User: The target is the DUF551 domain-containing protein of Salmonella enterica.

Target sequence: MVATGATNSPVTPDGWIRCSERMPNDKDYVWCWGKSYGWTECDTFEGYYDWSRNKWWAVTDDVEEPASKVTHWMLLPEPPQQEVK

Starting nanobody, numbered sequentially along the chain: QVQLVESGGGLVQAGGSLRLSCAASGFTVSSYIMHWYRQAPGKEREWVAAILSGNGNTHYADSVKGRFTISRDNAKNTVYLQMNSLKPEDTAVYYCNVGIDDDSGDGVNYWGQGTQVTVSS

Predicted structure:
């Protein structure tokens, strides 16, 4: 359950979750608020947190770059596909 | 400058307990996510537990849930790992870790020297 501890992990306006309150699951792709490598200001990017390395990574155009200053994250929306078996 | 010093490792029989300590200097432990990792000989380093900045919420690897507890004492600037119900597979060098971003936007990981935990059957 992604919301385990939701009563103890308040969500900021617009669905952002503070890293100081709750971290995402290992290597799950999420929207991040922080800096991709070389950025001078924070902005949004798609990335993931690697628990095994204590590292955030930004993913752009099939390239992974280190990320830093990630203070907030947000779940990506589920794809608009039905599960067909 | 950032330093992490682990202590409290040793030899213990299976089913026993140990408490590891990580004394931190050069930063405030409550301002960053603090982690414990471990590495057994010939194996990749494995994440064990984390305590988040701010509210102090904790996370654990599945292999240690219910047996290990991470905590911190902000007055002593120290992080702990209480290890109960120890098993031989918990044998490893245990490392304290913090990631601190520099002004250039790189994240820098800092590691302690490690403390050996050996669990005999």
């Amino acid at each position: 359950m992604v919301a385990t501890g939701a009563t103890n992990s308040p969500v900021t306006p617009d669905g952002w979750i503070r890293c100081s309150e709750r971290m995402p699951n290992d290597k799950d792709y999420v929207w991040c608020w922080g800096k991709s490598y070389g950025w001078t200001e924070c902005d949004t990017f798609e990335g993931y947190y690697d628990w095994s390395r204590n590292k955030w990574w930004a993913v752009t155009d099939d390239v992974e770059e280190p990320a830093s200053k990630v203070t907030h994250w947000m779940l990506l929306p589920e794809p608009p596909q039905q599960e067909v078996k | 400058q950032v330093q992490l010093v682990e202590s409290g490792g040793g030899l213990v029989q299976a089913g026993g307990s140990l408490r590891l300590s990580c004394a931190a200097s050069g930063f405030t432990v409550s301002s960053y996510i603090m982690h414990w990792y471990r590495q057994a000989p010939g194996k990749e380093r494995e994440w064990v537990a984390a305590i988040l900045s701010g509210n102090g919420n904790t996370h654990y690897a599945d292999s240690v849930k219910g047996r290990f507890t991470i905590s911190r004492d902000n007055a002593k600037n120290t992080v702990y790992l209480q290890m109960n119900s120890l098993k031989p597979e918990d044998t490893a060098v245990y490392y304290c870790n913090v990631g601190i971003d520099d002004d250039s936007g790189d994240g820098v990981n800092y590691w302690g020297q490690g403390t050996q935990v050996t669990v005999s059957s």

Advisor: All structures and binding effects described here are computed predictions, not measurements.

User: What happens with L52I and D106I together?

Advisor: This mutant is predicted to bind more weakly. In the starting design, L52 in CDR2 lies against the target's S20, E21, R22 and M23, and D106 in CDR3 rests on the target's Y37. The mutant has no reliable modelled pose. Isoleucine branches closer to the backbone than leucine and may fit less well, but either change could be responsible. The starting design remains the running best.

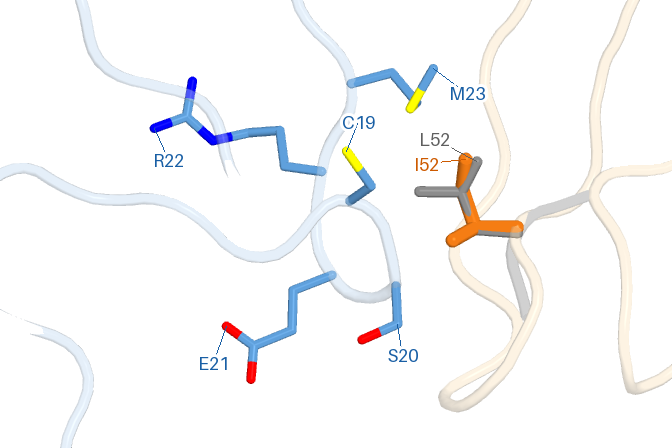
L52I beside the target's C19 to M23, with the old side chain gray, the new one orange and target residues blue. These views use one predicted model apiece and draw its polar contacts as dashes; the text goes by what most predictions agree on, which may be fewer bonds.

User: What about N55K in CDR2?

Advisor: It is predicted to bind more tightly. N55 only grazes the target's S20 and E21, whereas the longer, positively charged lysine forms a salt bridge with E21, a likely source of the gain. The binder's N57 adds a hydrogen bond to E21, and its H59 now packs on the target's M23 and bonds to that residue's backbone. D106 loses its packing on the target's Y37. This mutant becomes the running best.

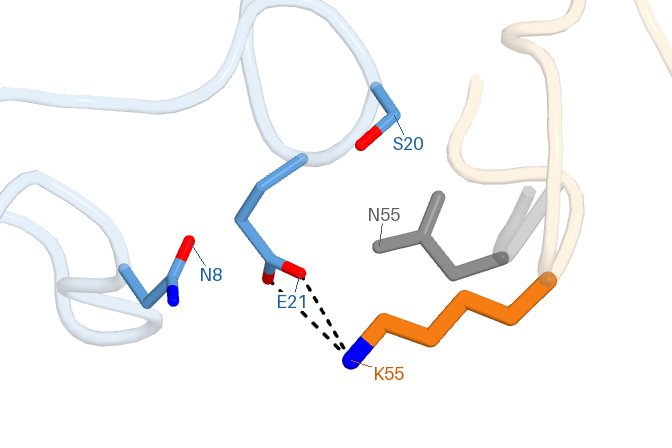
N55K with the target's N8, S20 and E21.

User: And D102N on top of that?

Advisor: The change is predicted to be neutral. This CDR3 position just brushes the target's K69 as either aspartate or asparagine, so its charge seems to matter little. The running best keeps D102.

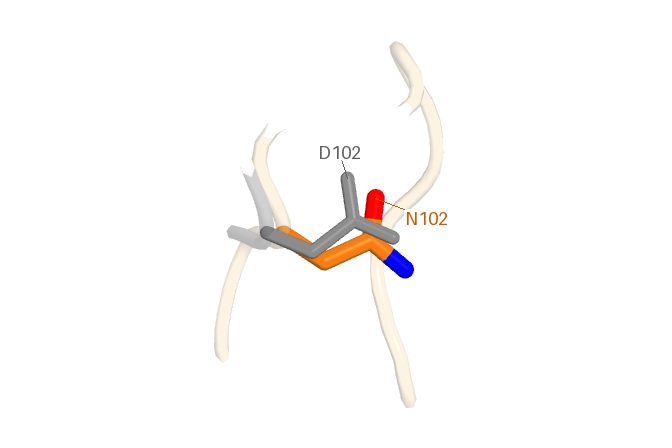
D102N, with no target residue near enough to be drawn.

User: How does D101L fare?

Advisor: It is predicted to be strongly deleterious. D101 in CDR3 packs against the target's S68 and K69 and hydrogen-bonds to the backbone of K69. Leucine's side chain cannot form hydrogen bonds, which may be why no dependable pose emerges. D101 stays.

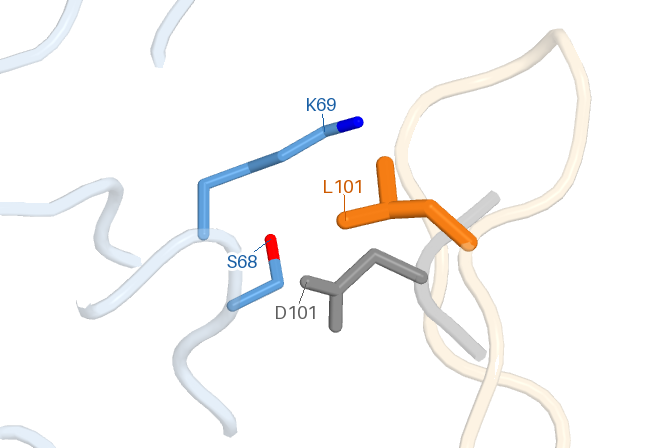
D101L laid onto the earlier design's pose, with the target's S68 and K69.

User: What do G99E and G105A do together?

Advisor: The pair is predicted to bind much more weakly. Both CDR3 glycines make only glancing contact, G99 with the target's N54 and G105 with its K35, Y37, A67 and S68. The mutant cannot be placed with confidence. Added side chains could crowd the interface or restrict the loop, but their effects cannot be separated here. Neither change is kept.

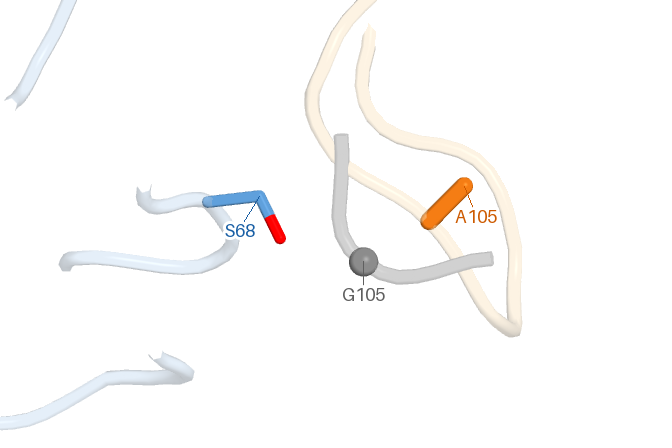
G105A laid onto the earlier design's pose, with the target's S68.

User: And D101Q with G107R?

Advisor: Much weaker binding is predicted. In the running best, D101 holds the target's S68 and K69, and the backbone of G107 in CDR3 hydrogen-bonds to the target's K55. The mutant has no trustworthy pose. Since D101L alone is also poorly tolerated, losing the short, acidic aspartate is a plausible cause, though arginine's share is unknown. The running best is unchanged.

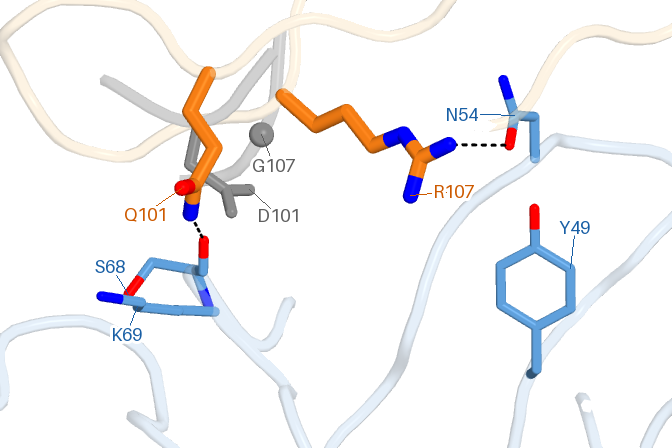
D101Q and G107R with the target's Y49, N54, S68 and K69.

User: What about K55Y with G99K?

Advisor: This combination is predicted to be strongly deleterious, and no convincing pose is found. Tyrosine cannot reproduce the salt bridge from the binder's K55 to the target's E21, while lysine adds a long side chain where G99 skims the target's N54. Either could do the damage, and both are dropped.

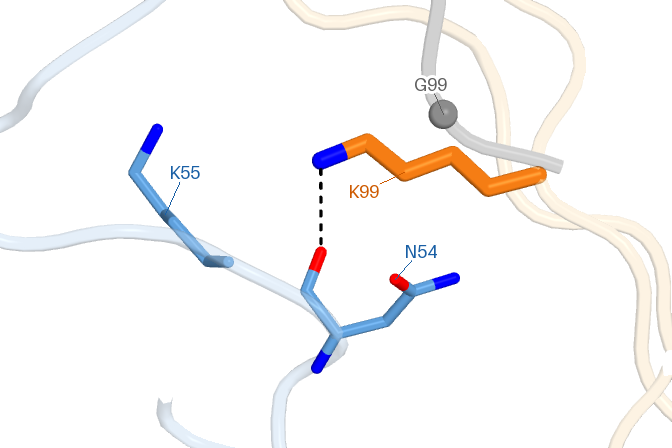
G99K with the target's N54 and K55.

User: What happens when G105T accompanies G107R?

Advisor: The mutant is predicted to bind more tightly. Position 105 goes from glancing contacts to a backbone hydrogen bond with the target's S68. Position 107 trades its backbone bond to the target's K55 for packing and hydrogen bonding with the target's N54, whose amide suits arginine's hydrogen-bond donors. Neither change can take sole credit, but arginine evidently can fit here, which points further to D101Q in the earlier pair. This is the new running best, carrying N55K, G105T and G107R.

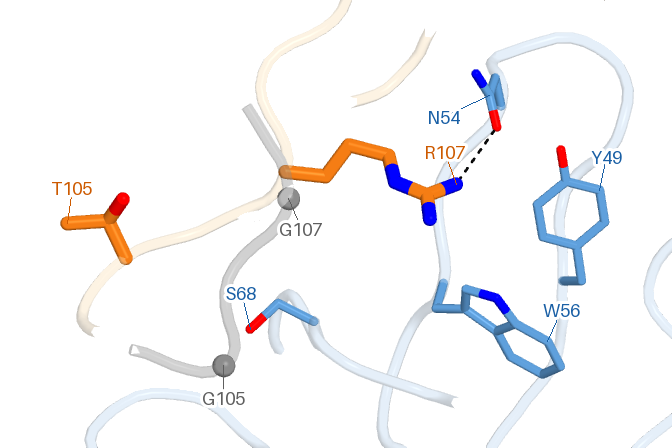
G105T and G107R with the target's Y49, N54, W56 and S68.

User: Does D102N behave differently in this background?

Advisor: It is again predicted to be neutral, with either residue hardly reaching the target's K69. Nearby, the binder's S104 gains a backbone hydrogen bond to the target's S68, and T105 packs on the target's S36 and bonds to the backbone of its G38. These extra contacts bring no clear predicted benefit, so D102 stays.

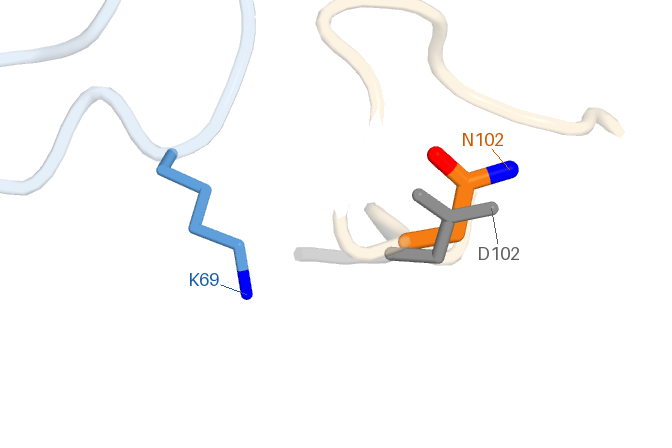
D102N with the target's K69.

User: How about N97Y?

Advisor: It is predicted to bind far more weakly. N97, at the base of CDR3, hydrogen-bonds to the target's N54, and the tyrosine mutant has no reliable pose. A large ring probably cannot fit where the small amide meets its partner. N97 is retained.

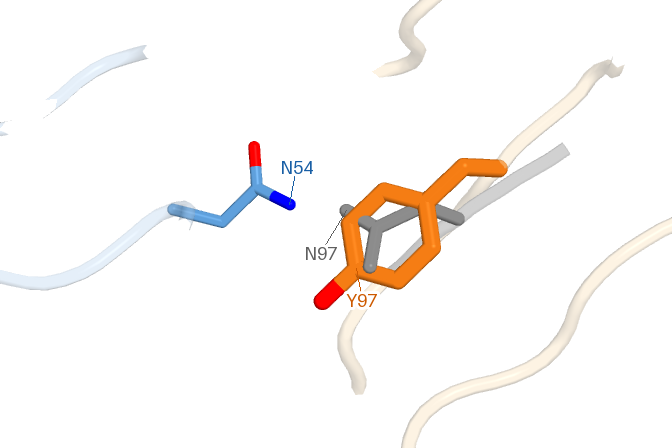
N97Y with the target's N54.

User: And S104Y?

Advisor: Predicted binding is about the same. Neither serine nor tyrosine at this CDR3 position keeps a lasting contact with the target, so the ring seems to find nothing to pack against. The running best keeps S104.

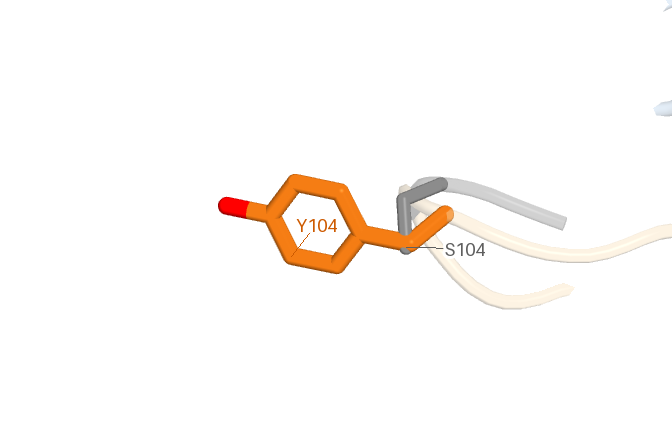
S104Y, with no target residue close enough to be drawn.

User: What does L52E do?

Advisor: The change is predicted to be strongly deleterious, leaving no dependable pose. Glutamate replaces the leucine covering the target's S20 to M23, putting a negative charge near the target's E21 and into a spot that probably favors hydrophobic packing. The earlier pair containing L52I hints that shape may matter too. L52 stays.

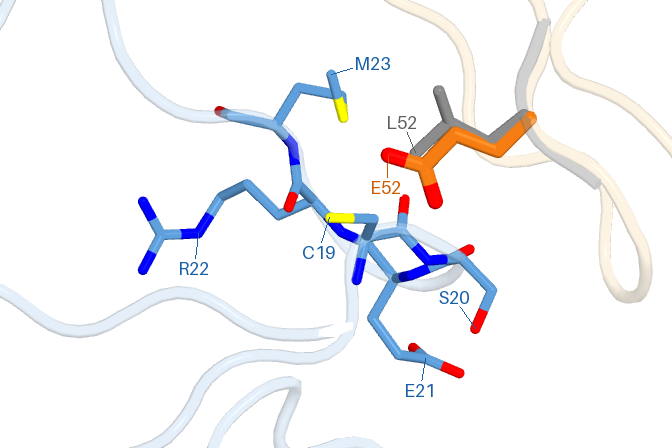
L52E laid onto the earlier design's pose, with the target's C19 to M23.

User: What about D103L?

Advisor: It is predicted to bind much more weakly. D103 in CDR3 forms a salt bridge with the target's K69, whereas leucine makes no stable contact. The pose shifts, and the binder's R107 stops packing on the target's N54, suggesting that the charge pair helps position the loop. The change is discarded.

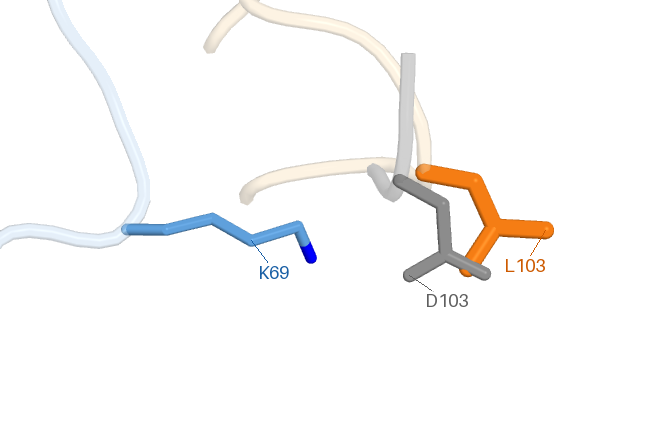
D103L with the target's K69.

User: How does S53N in CDR2 fare?

Advisor: It is predicted to be beneficial. The binder's S53 scarcely meets the target's S20, while asparagine packs against it. The slightly longer side chain probably closes a small gap while staying polar. S53N joins the running best.

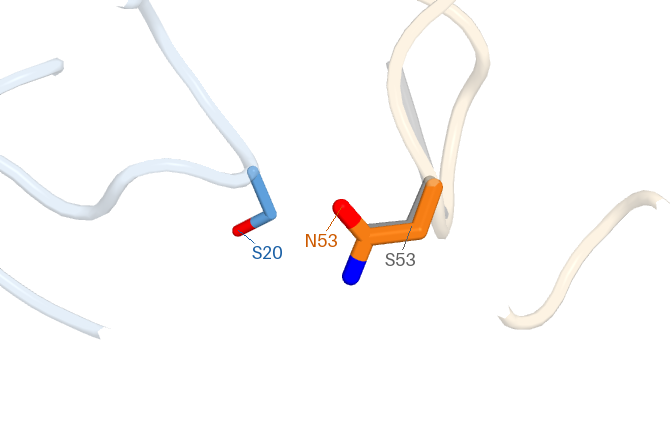
S53N with the target's S20.

User: And G99N together with S104D?

Advisor: The mutant is predicted to bind much more weakly. N99 gains a hydrogen bond to the backbone of the target's N54, while position 104 loses its faint contact with the target's S68. The binder's H35 also bonds to N54, and R107 packs on S68. However, R107 loses its hydrogen bond to N54, and the binder's N109 no longer packs there. A side chain at 99 may disturb this network, consistent with G99E and G99K, but none of these changes appears alone. The running best stands.

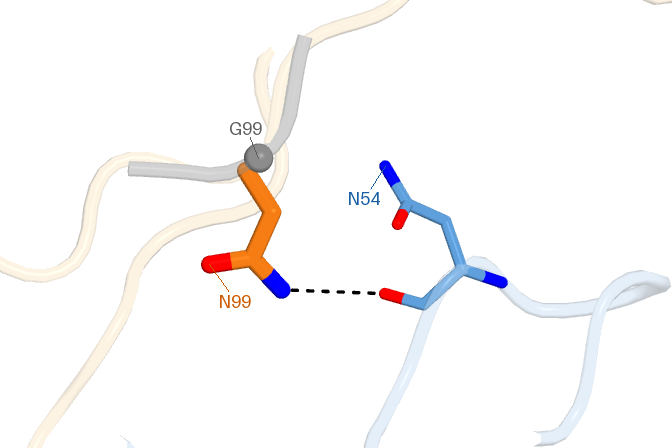
G99N with the target's N54.

User: What about D106T?

Advisor: It is predicted to be neutral. D106 lightly touches the target's Y37 and S68, and threonine merely adds an equally faint contact with the target's P66. The charge appears dispensable at this edge, and the change is not carried forward.

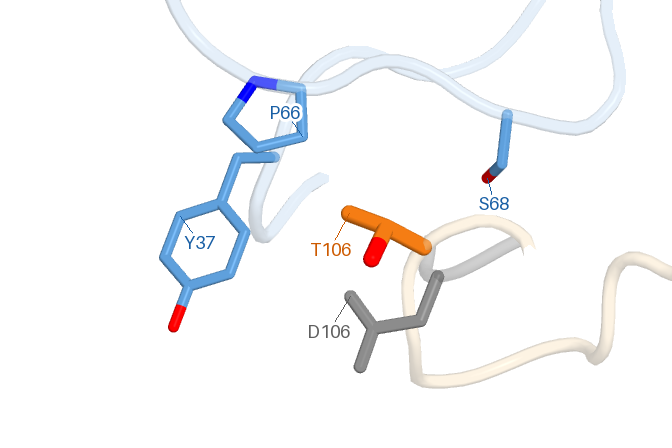
D106T with the target's Y37, P66 and S68.

User: Which design is best overall, and what does this target want from a binder?

Advisor: The best carries S53N, N55K, G105T and G107R. It has a confidently modelled interface and is predicted to bind much more tightly than the starting design.

Its sequence is: QVQLVESGGGLVQAGGSLRLSCAASGFTVSSYIMHWYRQAPGKEREWVAAILNGKGNTHYADSVKGRFTISRDNAKNTVYLQMNSLKPEDTAVYYCNVGIDDDSTDRVNYWGQGTQVTVSS

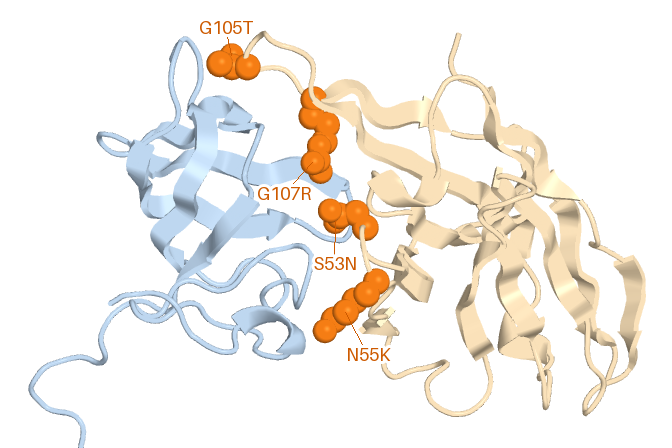
The final complex, with the target pale blue, the binder pale orange and side chains that differ from the start as orange spheres.

Along the target's S20 to M23, the predictions favor a hydrophobic leucine at binder position 52, asparagine at 53 against S20, and a positive lysine at 55 paired with E21. The binder's N57 and H59 add hydrogen bonds to this stretch.

The target's W51 is cradled by the binder's H35, W47, A50 and H59, and the binder's Y37 bonds to the backbone of W51 and N54, though none of these binder positions is varied. Around the target's N54, the predictions favor polar partners: a compact N97, along with R107 and N109.

At the target's S68 and K69, they favor aspartates at binder positions 101 and 103, for a backbone hydrogen bond and a salt bridge respectively. T105 also bonds to S68, and its predicted benefit is seen only together with R107.

The predictions argue against a negative charge at binder position 52, a bulky ring at 97, and leucine in place of D101 or D103. Glycine is the safest choice at 99, although that evidence comes only from paired changes. Positions 102, 104 and 106 each tolerate a substitution, but with no predicted gain.